A minibinder against Streptomyces RacP

The binder covers a mostly helical surface of the Streptomyces protein RacP, where aromatic side chains lie beside positively charged arginines and a lysine. All structures and binding outcomes here come from computation, and none has been measured.

Target sequence: MARRAGLPAHVHGEAVRKALQEARPAGLSLKQLCQATKRSPSQVWTGLRFLRKVAVKEGLPPVTYNRQDGFQLSENSEVWIAYERAIFETELHRITNVITGIVAPHAKKAPQDEWVRLVLDQLGGVKATLEVLSRMER

Starting binder, 88 residues: MTREELEIDIGNRAFLAISEVEDDALFERLKDTAYNLSQKGKGEELLEIVNGDFSVEEVREFVKKYGDEELSDEEVEVMLALLKAEFQ

Backbone model:
């Protein structure tokens, strides 16, 4: 008698990978992934997460998502870059809020604090990097 | 974009945010919450919670009622941190 199969992430991952590769260059919605793999949304999500975790090791492109195209294992680097830029823009907003709302007031109150000076310097560098990456034209 | 398409997009983005958790067991605890909320048309309410000042208990009650999951305080806090990172 087979053991319960619902826990092995790689089994769901392989089914999802195959469906996404067969759909190229199109992406698949969650509904389409469930239909193509004959899996529940829960199982598809386990599979999608697995693919992201093993992408480097197995030489896969990143699993990307956008509203219009759904989930993709695209071979088009423009798709990857667009997804990555959206992530970097989100991180830029977050780091900017930390700098302006917390660290900068700290630095104003305690300008000789070596900790806050280091943090401002390092976070300023992170922010500048994210600005370049989120807005760089190709 | 239709209201239904918006709910689906919210659910997918919430899942992707939750998938970032390193602990596989914690991911398995949280993964269905956003889908369950999306299926009940509660994606916009989820965004209000993420962007608001709701207590952990208020969020836990909302997730229990509409997400069909009874999460601990710590699980709610982790989920909110991940969702705030995505939706703010």

The binder's first helix lies against target Trp45, Tyr65 and Phe71, its second runs past target Ser42 and Arg49, and its fifth reaches target Arg94. Each round makes replacements in the template, the best binder so far.

Round 1, Ala34Val + Ser38Ala + Glu45Asp, is predicted to strengthen binding greatly. In the second helix, Val34 rests on target Trp45, where alanine made no steady contact, while positions 38 and 45 stay out of the interface. Binder Asn12 gains a hydrogen bond to that tryptophan, although Tyr35 leaves it and Glu28 and Asp32 lose hydrogen bonds. The larger valine plausibly fills a gap, but its effect is not isolated. All three replacements enter the template.

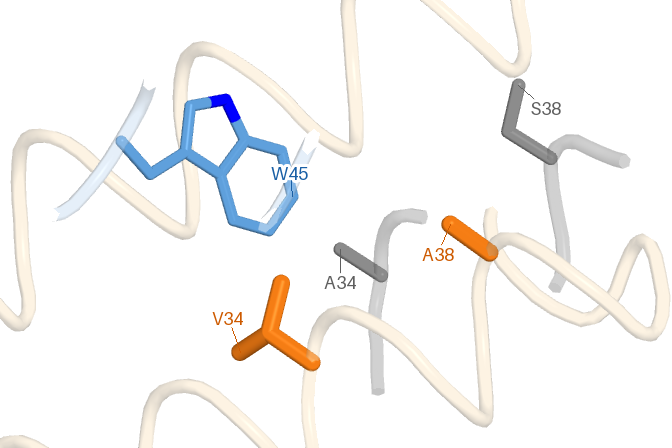
Ala34Val and Ser38Ala with target Trp45, showing old side chains in gray, new ones in orange and the target in blue. Dashes in these pictures mark polar contacts in a single prediction; the discussion ignores those that don't recur across predictions.

Round 2, Asn12Gly + Ser19Gly + Ala85Arg, is strongly disfavored by the calculation. In the template's first helix, Asn12 hydrogen-bonds to target Trp45 and Tyr65, and Ser19 meets target Arg49. Glycines remove both side chains and may loosen the helix, while Arg85 could repel target Arg94. The variant has no reliable placement, so its own contacts are unknown.

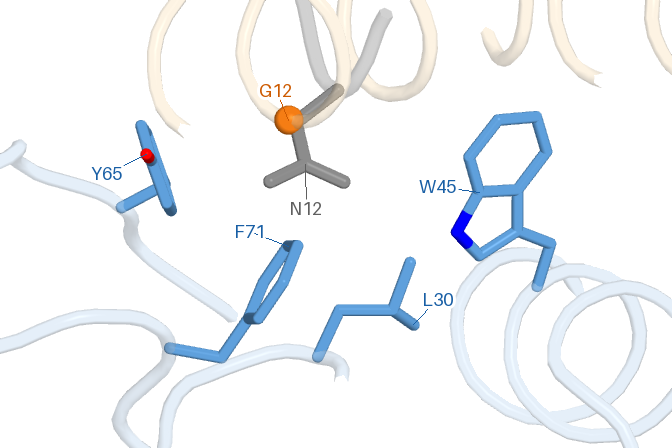
Asn12Gly with target Leu30, Trp45, Tyr65 and Phe71.

With Asp9Lys + Ser19Glu + Phe87Leu in round 3, predicted affinity is far lower. Binder Asp9 hydrogen-bonds to target Tyr65 and lies against target Arg67, so lysine may bring like charges together. Glutamate may crowd the space Ser19 occupies, whereas Phe87 has no steady contact to lose.

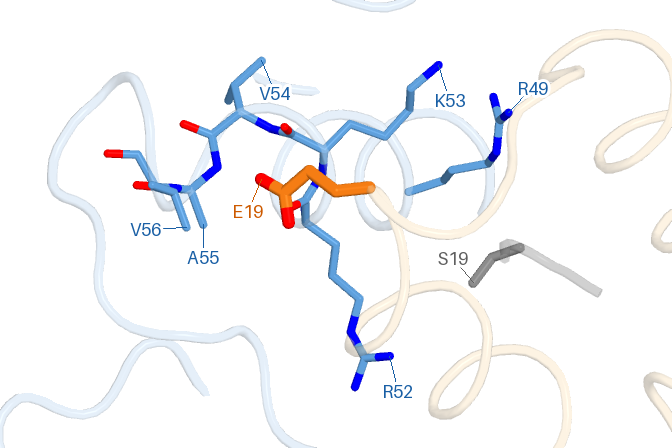
Ser19Glu overlaid on the template's pose, with target Arg49, Arg52 and Lys53.

In round 4, Asn12His + Leu16Ser + Asp24Ser is predicted to be very damaging. Binder Leu16 covers target Tyr65 and Phe71, and Asp24 forms salt bridges with target Arg49 and Lys53. Serine offers neither the nonpolar bulk nor the charge, which may explain why no convincing complex emerges.

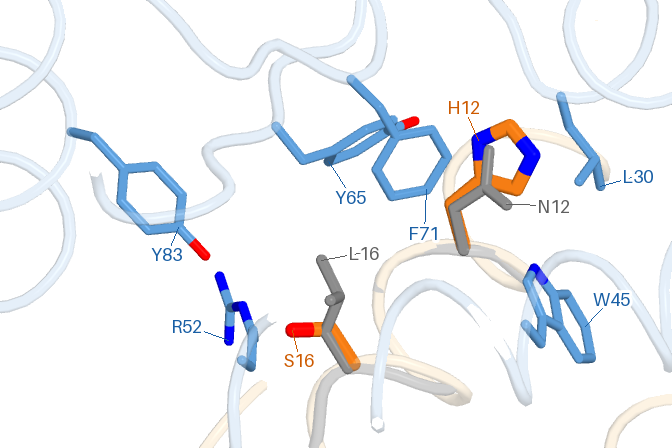
Asn12His and Leu16Ser overlaid on the template's pose, with target Trp45, Tyr65 and Phe71.

Round 5 tries Ser19Glu + Lys31Met + Tyr35Glu, and the modelled interface deteriorates sharply. Binder Lys31 hydrogen-bonds to target Ser42 and Thr46, whereas methionine, lacking the amino group, lies against target Leu30 and Trp45. The binder sits differently: position 19 moves from target Arg49 to the backbone of target Leu30 and Lys31, and position 35 trades target Pro41 for a hydrogen bond to Ser42.

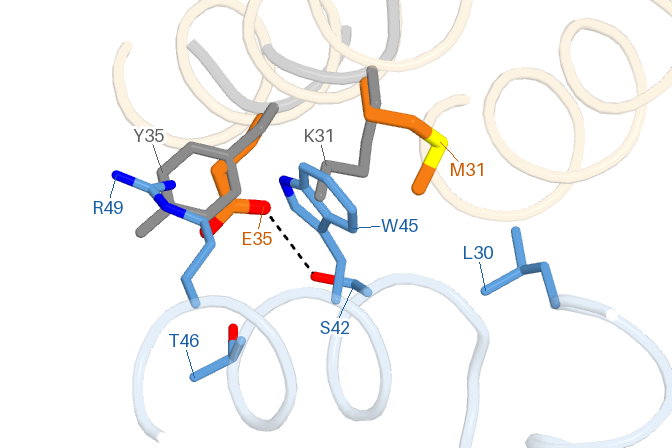
Lys31Met and Tyr35Glu with target Leu30, Ser42 and Trp45, the old binder overlaid on the new pose.

Asn12Asp + Tyr35Glu + Glu86Lys, in round 6, is predicted to weaken binding greatly. Aspartate keeps the shape of Asn12 but cannot donate a hydrogen bond, and its charge probably suits the target's aromatic rings poorly. Glu35 also gives up the ring that rests on target Pro41.

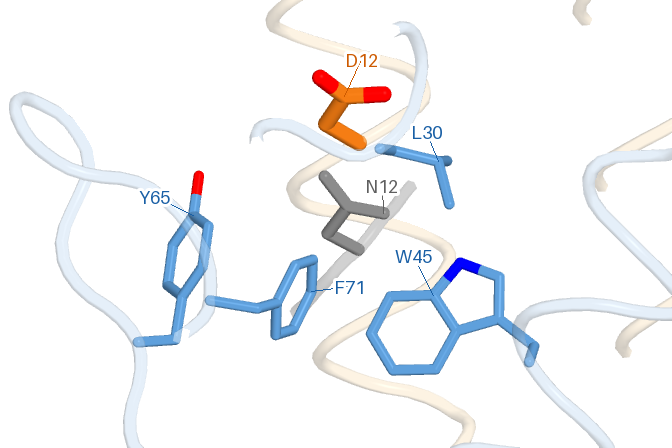
Asn12Asp with target Leu30, Trp45, Tyr65 and Phe71.

Round 7, Arg13Phe + Phe15Leu + Phe27Glu, is heavily disfavored by the calculation. Binder Phe15 lies against target Trp45, Leu48 and Arg49, Phe27 against the same arginine, and Arg13 against target Tyr65. Aromatic rings stack well on arginine, so losing both may be what leaves the binder's position uncertain.

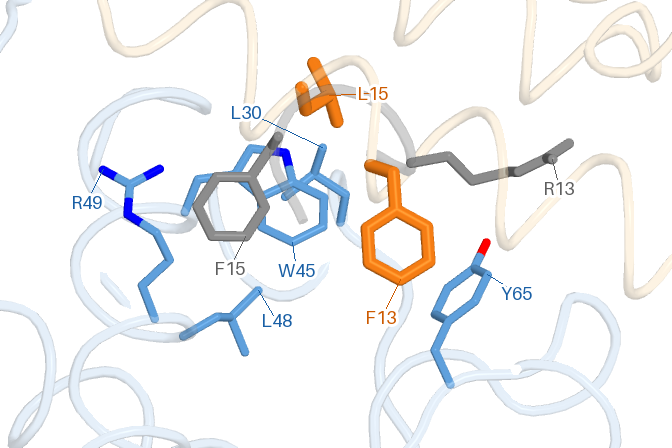
Phe15Leu and Arg13Phe with target Trp45, Leu48, Arg49 and Tyr65.

For Asp9Tyr + Glu22Asp + Lys84Ile in round 8, predicted affinity is much lower. Binder Glu22 and Lys84 only graze the target. The likelier cause is position 9, where a bulky neutral ring replaces a small hydrogen-bonding acid beside target Tyr65 and Arg67.

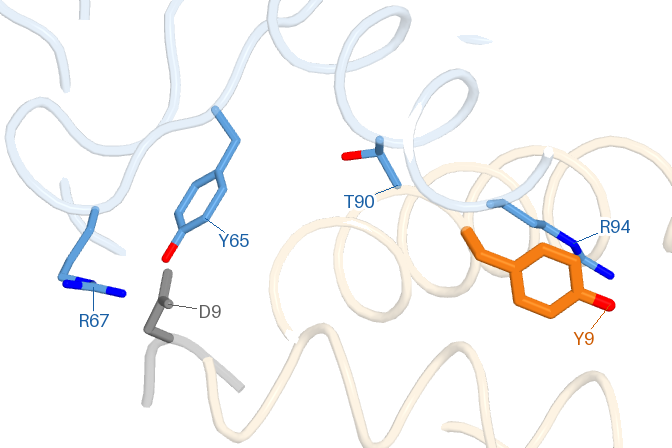
Asp9Tyr overlaid on the template's pose, with target Tyr65 and Arg67.

In round 9, Phe15Tyr + Glu22Asp + Lys31Met is predicted to be severely damaging. Tyrosine adds a hydroxyl that may not fit where Phe15 meets target Trp45 and Leu48, and methionine again removes the group that bonds to target Ser42 and Thr46. No dependable structure results to distinguish these explanations.

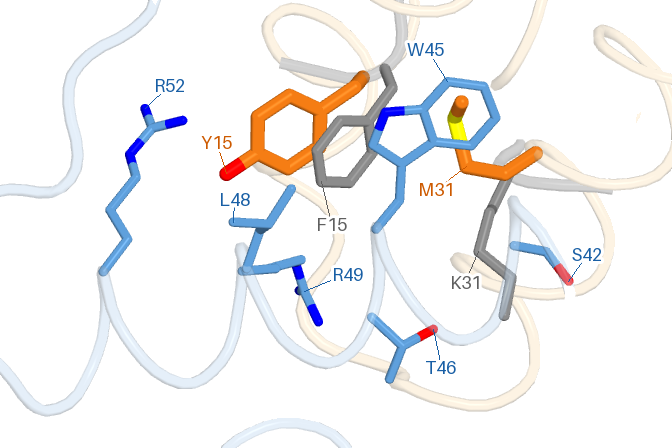
Phe15Tyr and Lys31Met with target Ser42, Trp45, Thr46 and Leu48.

Round 10 brings Phe15Leu + Ser19Asn + Glu22Arg, and the modelled interface deteriorates badly. All three positions lie near target Arg49, though the loop residue Glu22 only brushes it. A lost ring, extra bulk at position 19 and a nearby positive charge could each disturb the fit around that arginine.

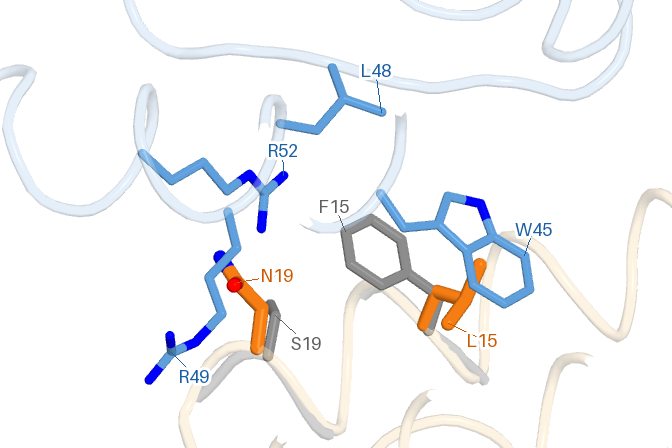
Ser19Asn and Phe15Leu overlaid on the template's pose, with target Trp45, Leu48 and Arg49.

Round 11, Asp9Ser + Phe27Gln + Val34Lys, is predicted to weaken binding severely. Serine may be too short to keep the hydrogen bond from Asp9 to target Tyr65. The other replacements put polar groups where nonpolar side chains cover target Arg49 and Trp45.

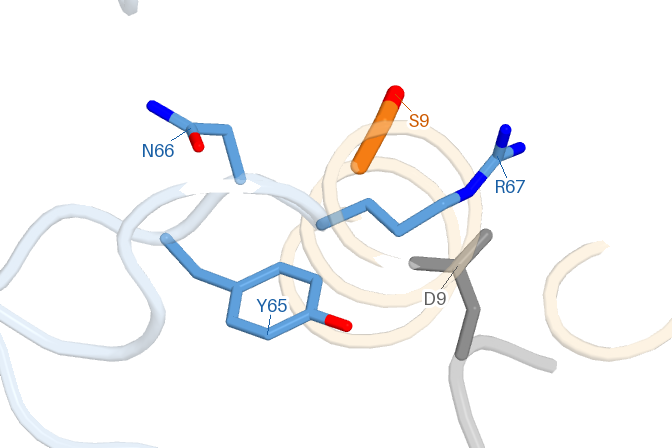
Asp9Ser overlaid on the template's pose, with target Tyr65, Asn66 and Arg67.

In round 12, Val34Ile + Tyr35Val + Glu44Leu is predicted to be tolerated, with about no net change. Ile34 keeps valine's contact with target Trp45, and position 35 shifts from target Pro41 to Ser42 and Trp45. Binder position 44 stays out of contact. This stretch of the second helix seems to accept other nonpolar shapes, but the round 1 design remains the template.

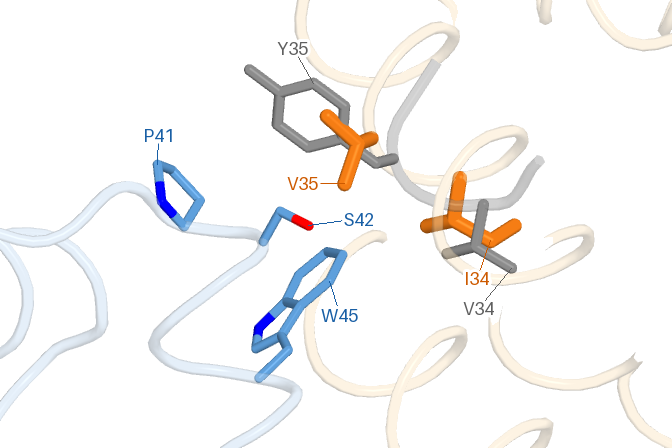
Tyr35Val and Val34Ile with target Pro41, Ser42 and Trp45.

With Leu16Ile + Lys84Met + Ala85Leu in round 13, predicted affinity is far lower. Isoleucine branches closer to the backbone than Leu16 and may fit target Tyr65 and Phe71 less well. In the fifth helix, leucine may be too large where Ala85 touches target Arg94.

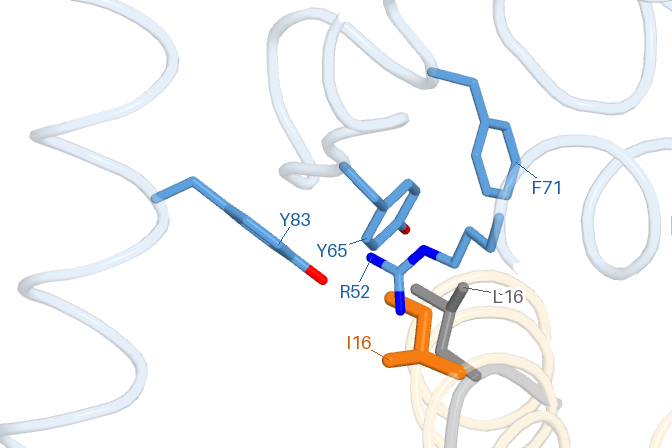
Leu16Ile overlaid on the template's pose, with target Arg52, Tyr65 and Phe71.

Round 14, Arg3Lys + Ser19Glu + Phe27Arg, is strongly disfavored by the calculation. Binder Arg3 has no lasting contact, but Ser19 and Phe27 both lie against target Arg49. Arg27 could repel that residue, and Glu19 may be too long despite its complementary charge.

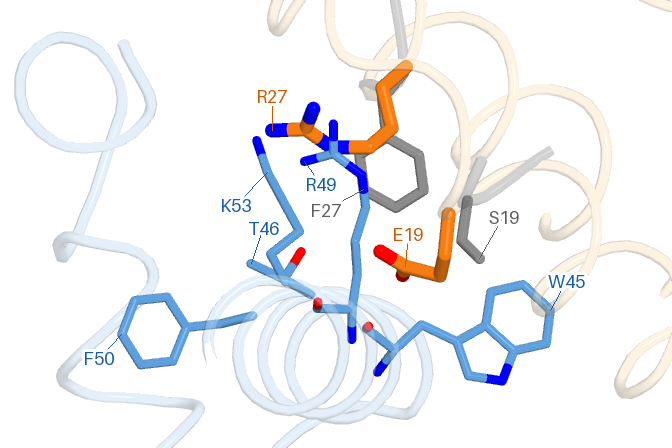
Ser19Glu and Phe27Arg overlaid on the template's pose, with target Arg49, Phe50 and Lys53.

Asp9Tyr + Asn12Phe + Arg13Tyr, in round 15, is predicted to be highly damaging. All three original residues meet target Tyr65, Asp9 and Asn12 through hydrogen bonds. The variant cannot be placed with confidence, suggesting that large rings are no substitute for these polar groups, even against an aromatic surface.

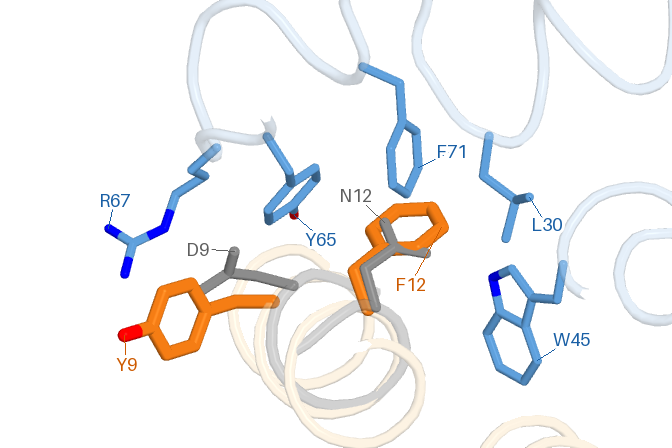
Asn12Phe and Asp9Tyr overlaid on the template's pose, with target Trp45, Tyr65 and Arg67.

Round 16, Glu44Leu + Glu48Lys + Glu86Lys, is predicted to be advantageous. Positions 44 and 48, in the binder's third helix, make no steady target contact before or after. Lys86 skims target Thr90, as glutamate did, and now also target Tyr83. These contacts do not explain the gain. The variant becomes the template.

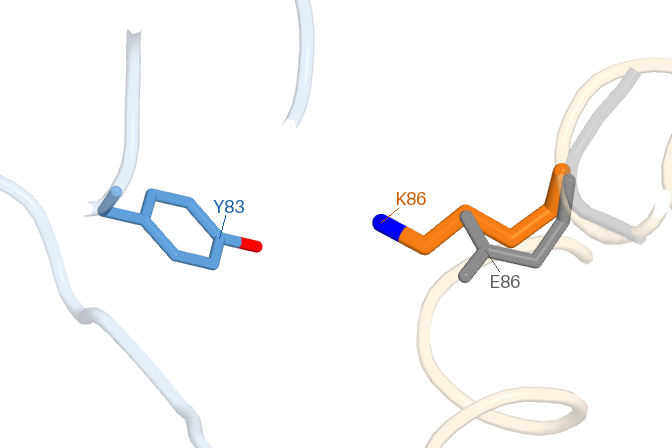
Glu86Lys with target Tyr83.

Round 17 applies Asn12Ala + Ser19Ala + Lys31Asn, and predicted affinity falls far below that of the new template. Alanine cannot make the side-chain hydrogen bonds of Asn12 to target Trp45 and Tyr65. Asparagine is probably too short to reach target Ser42 and Thr46 as Lys31 does.

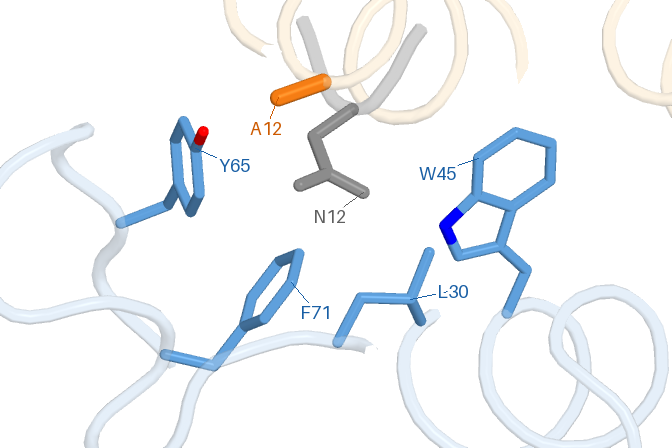
Asn12Ala overlaid on the template's pose, with target Leu30, Trp45, Tyr65 and Phe71.

In round 18, Ser19Glu + Asp24Ser + Phe27His is predicted to weaken binding greatly. Serine forfeits the salt bridges from Asp24 to target Arg49 and Lys53, and the other replacements alter side chains lying against that arginine. An acid at position 19 apparently cannot compensate, and the template is kept.

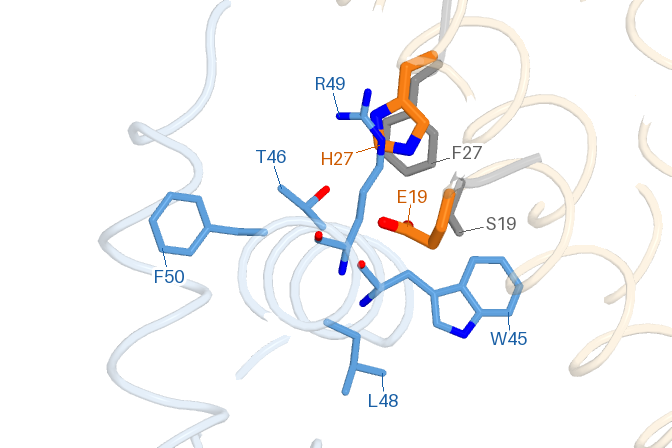
Ser19Glu and Phe27His overlaid on the template's pose, with target Trp45, Arg49 and Phe50.

The best design overall comes from round 16 and carries Ala34Val + Ser38Ala + Glu44Leu + Glu45Asp + Glu48Lys + Glu86Lys. Its interface is modelled with confidence, and its predicted binding is far stronger than the starting binder's.

Final binder: MTREELEIDIGNRAFLAISEVEDDALFERLKDTVYNLAQKGKGLDLLKIVNGDFSVEEVREFVKKYGDEELSDEEVEVMLALLKAKFQ

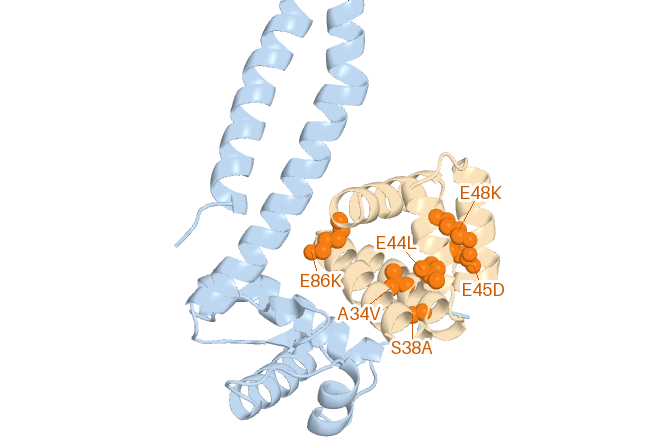
The final complex, with the target pale blue, the binder pale orange and side chains that differ from the start as orange spheres.

Because replacements always come in groups, preferences at single positions are inferences. On the binder's first helix, the predictions favor Asp9 and Asn12 as compact hydrogen-bonding partners for target Tyr65, with Phe15 and Leu16 covering target Trp45, Leu48, Tyr65 and Phe71. Around target Arg49 they favor the binder's small Ser19, acidic Asp24 and aromatic Phe27. Along the second helix they favor a long hydrogen-bond donor, Lys31, for target Ser42 and Thr46, and valine or isoleucine at 34 against target Trp45, with tyrosine or valine at 35.

The predictions disfavor designs that replace binder Asn12, put glutamate at 19, remove the phenylalanines at 15 or 27, place charge at 34 or 35, or enlarge Ala85. The favored designs keep the central contacts intact and change only residues beside or away from them.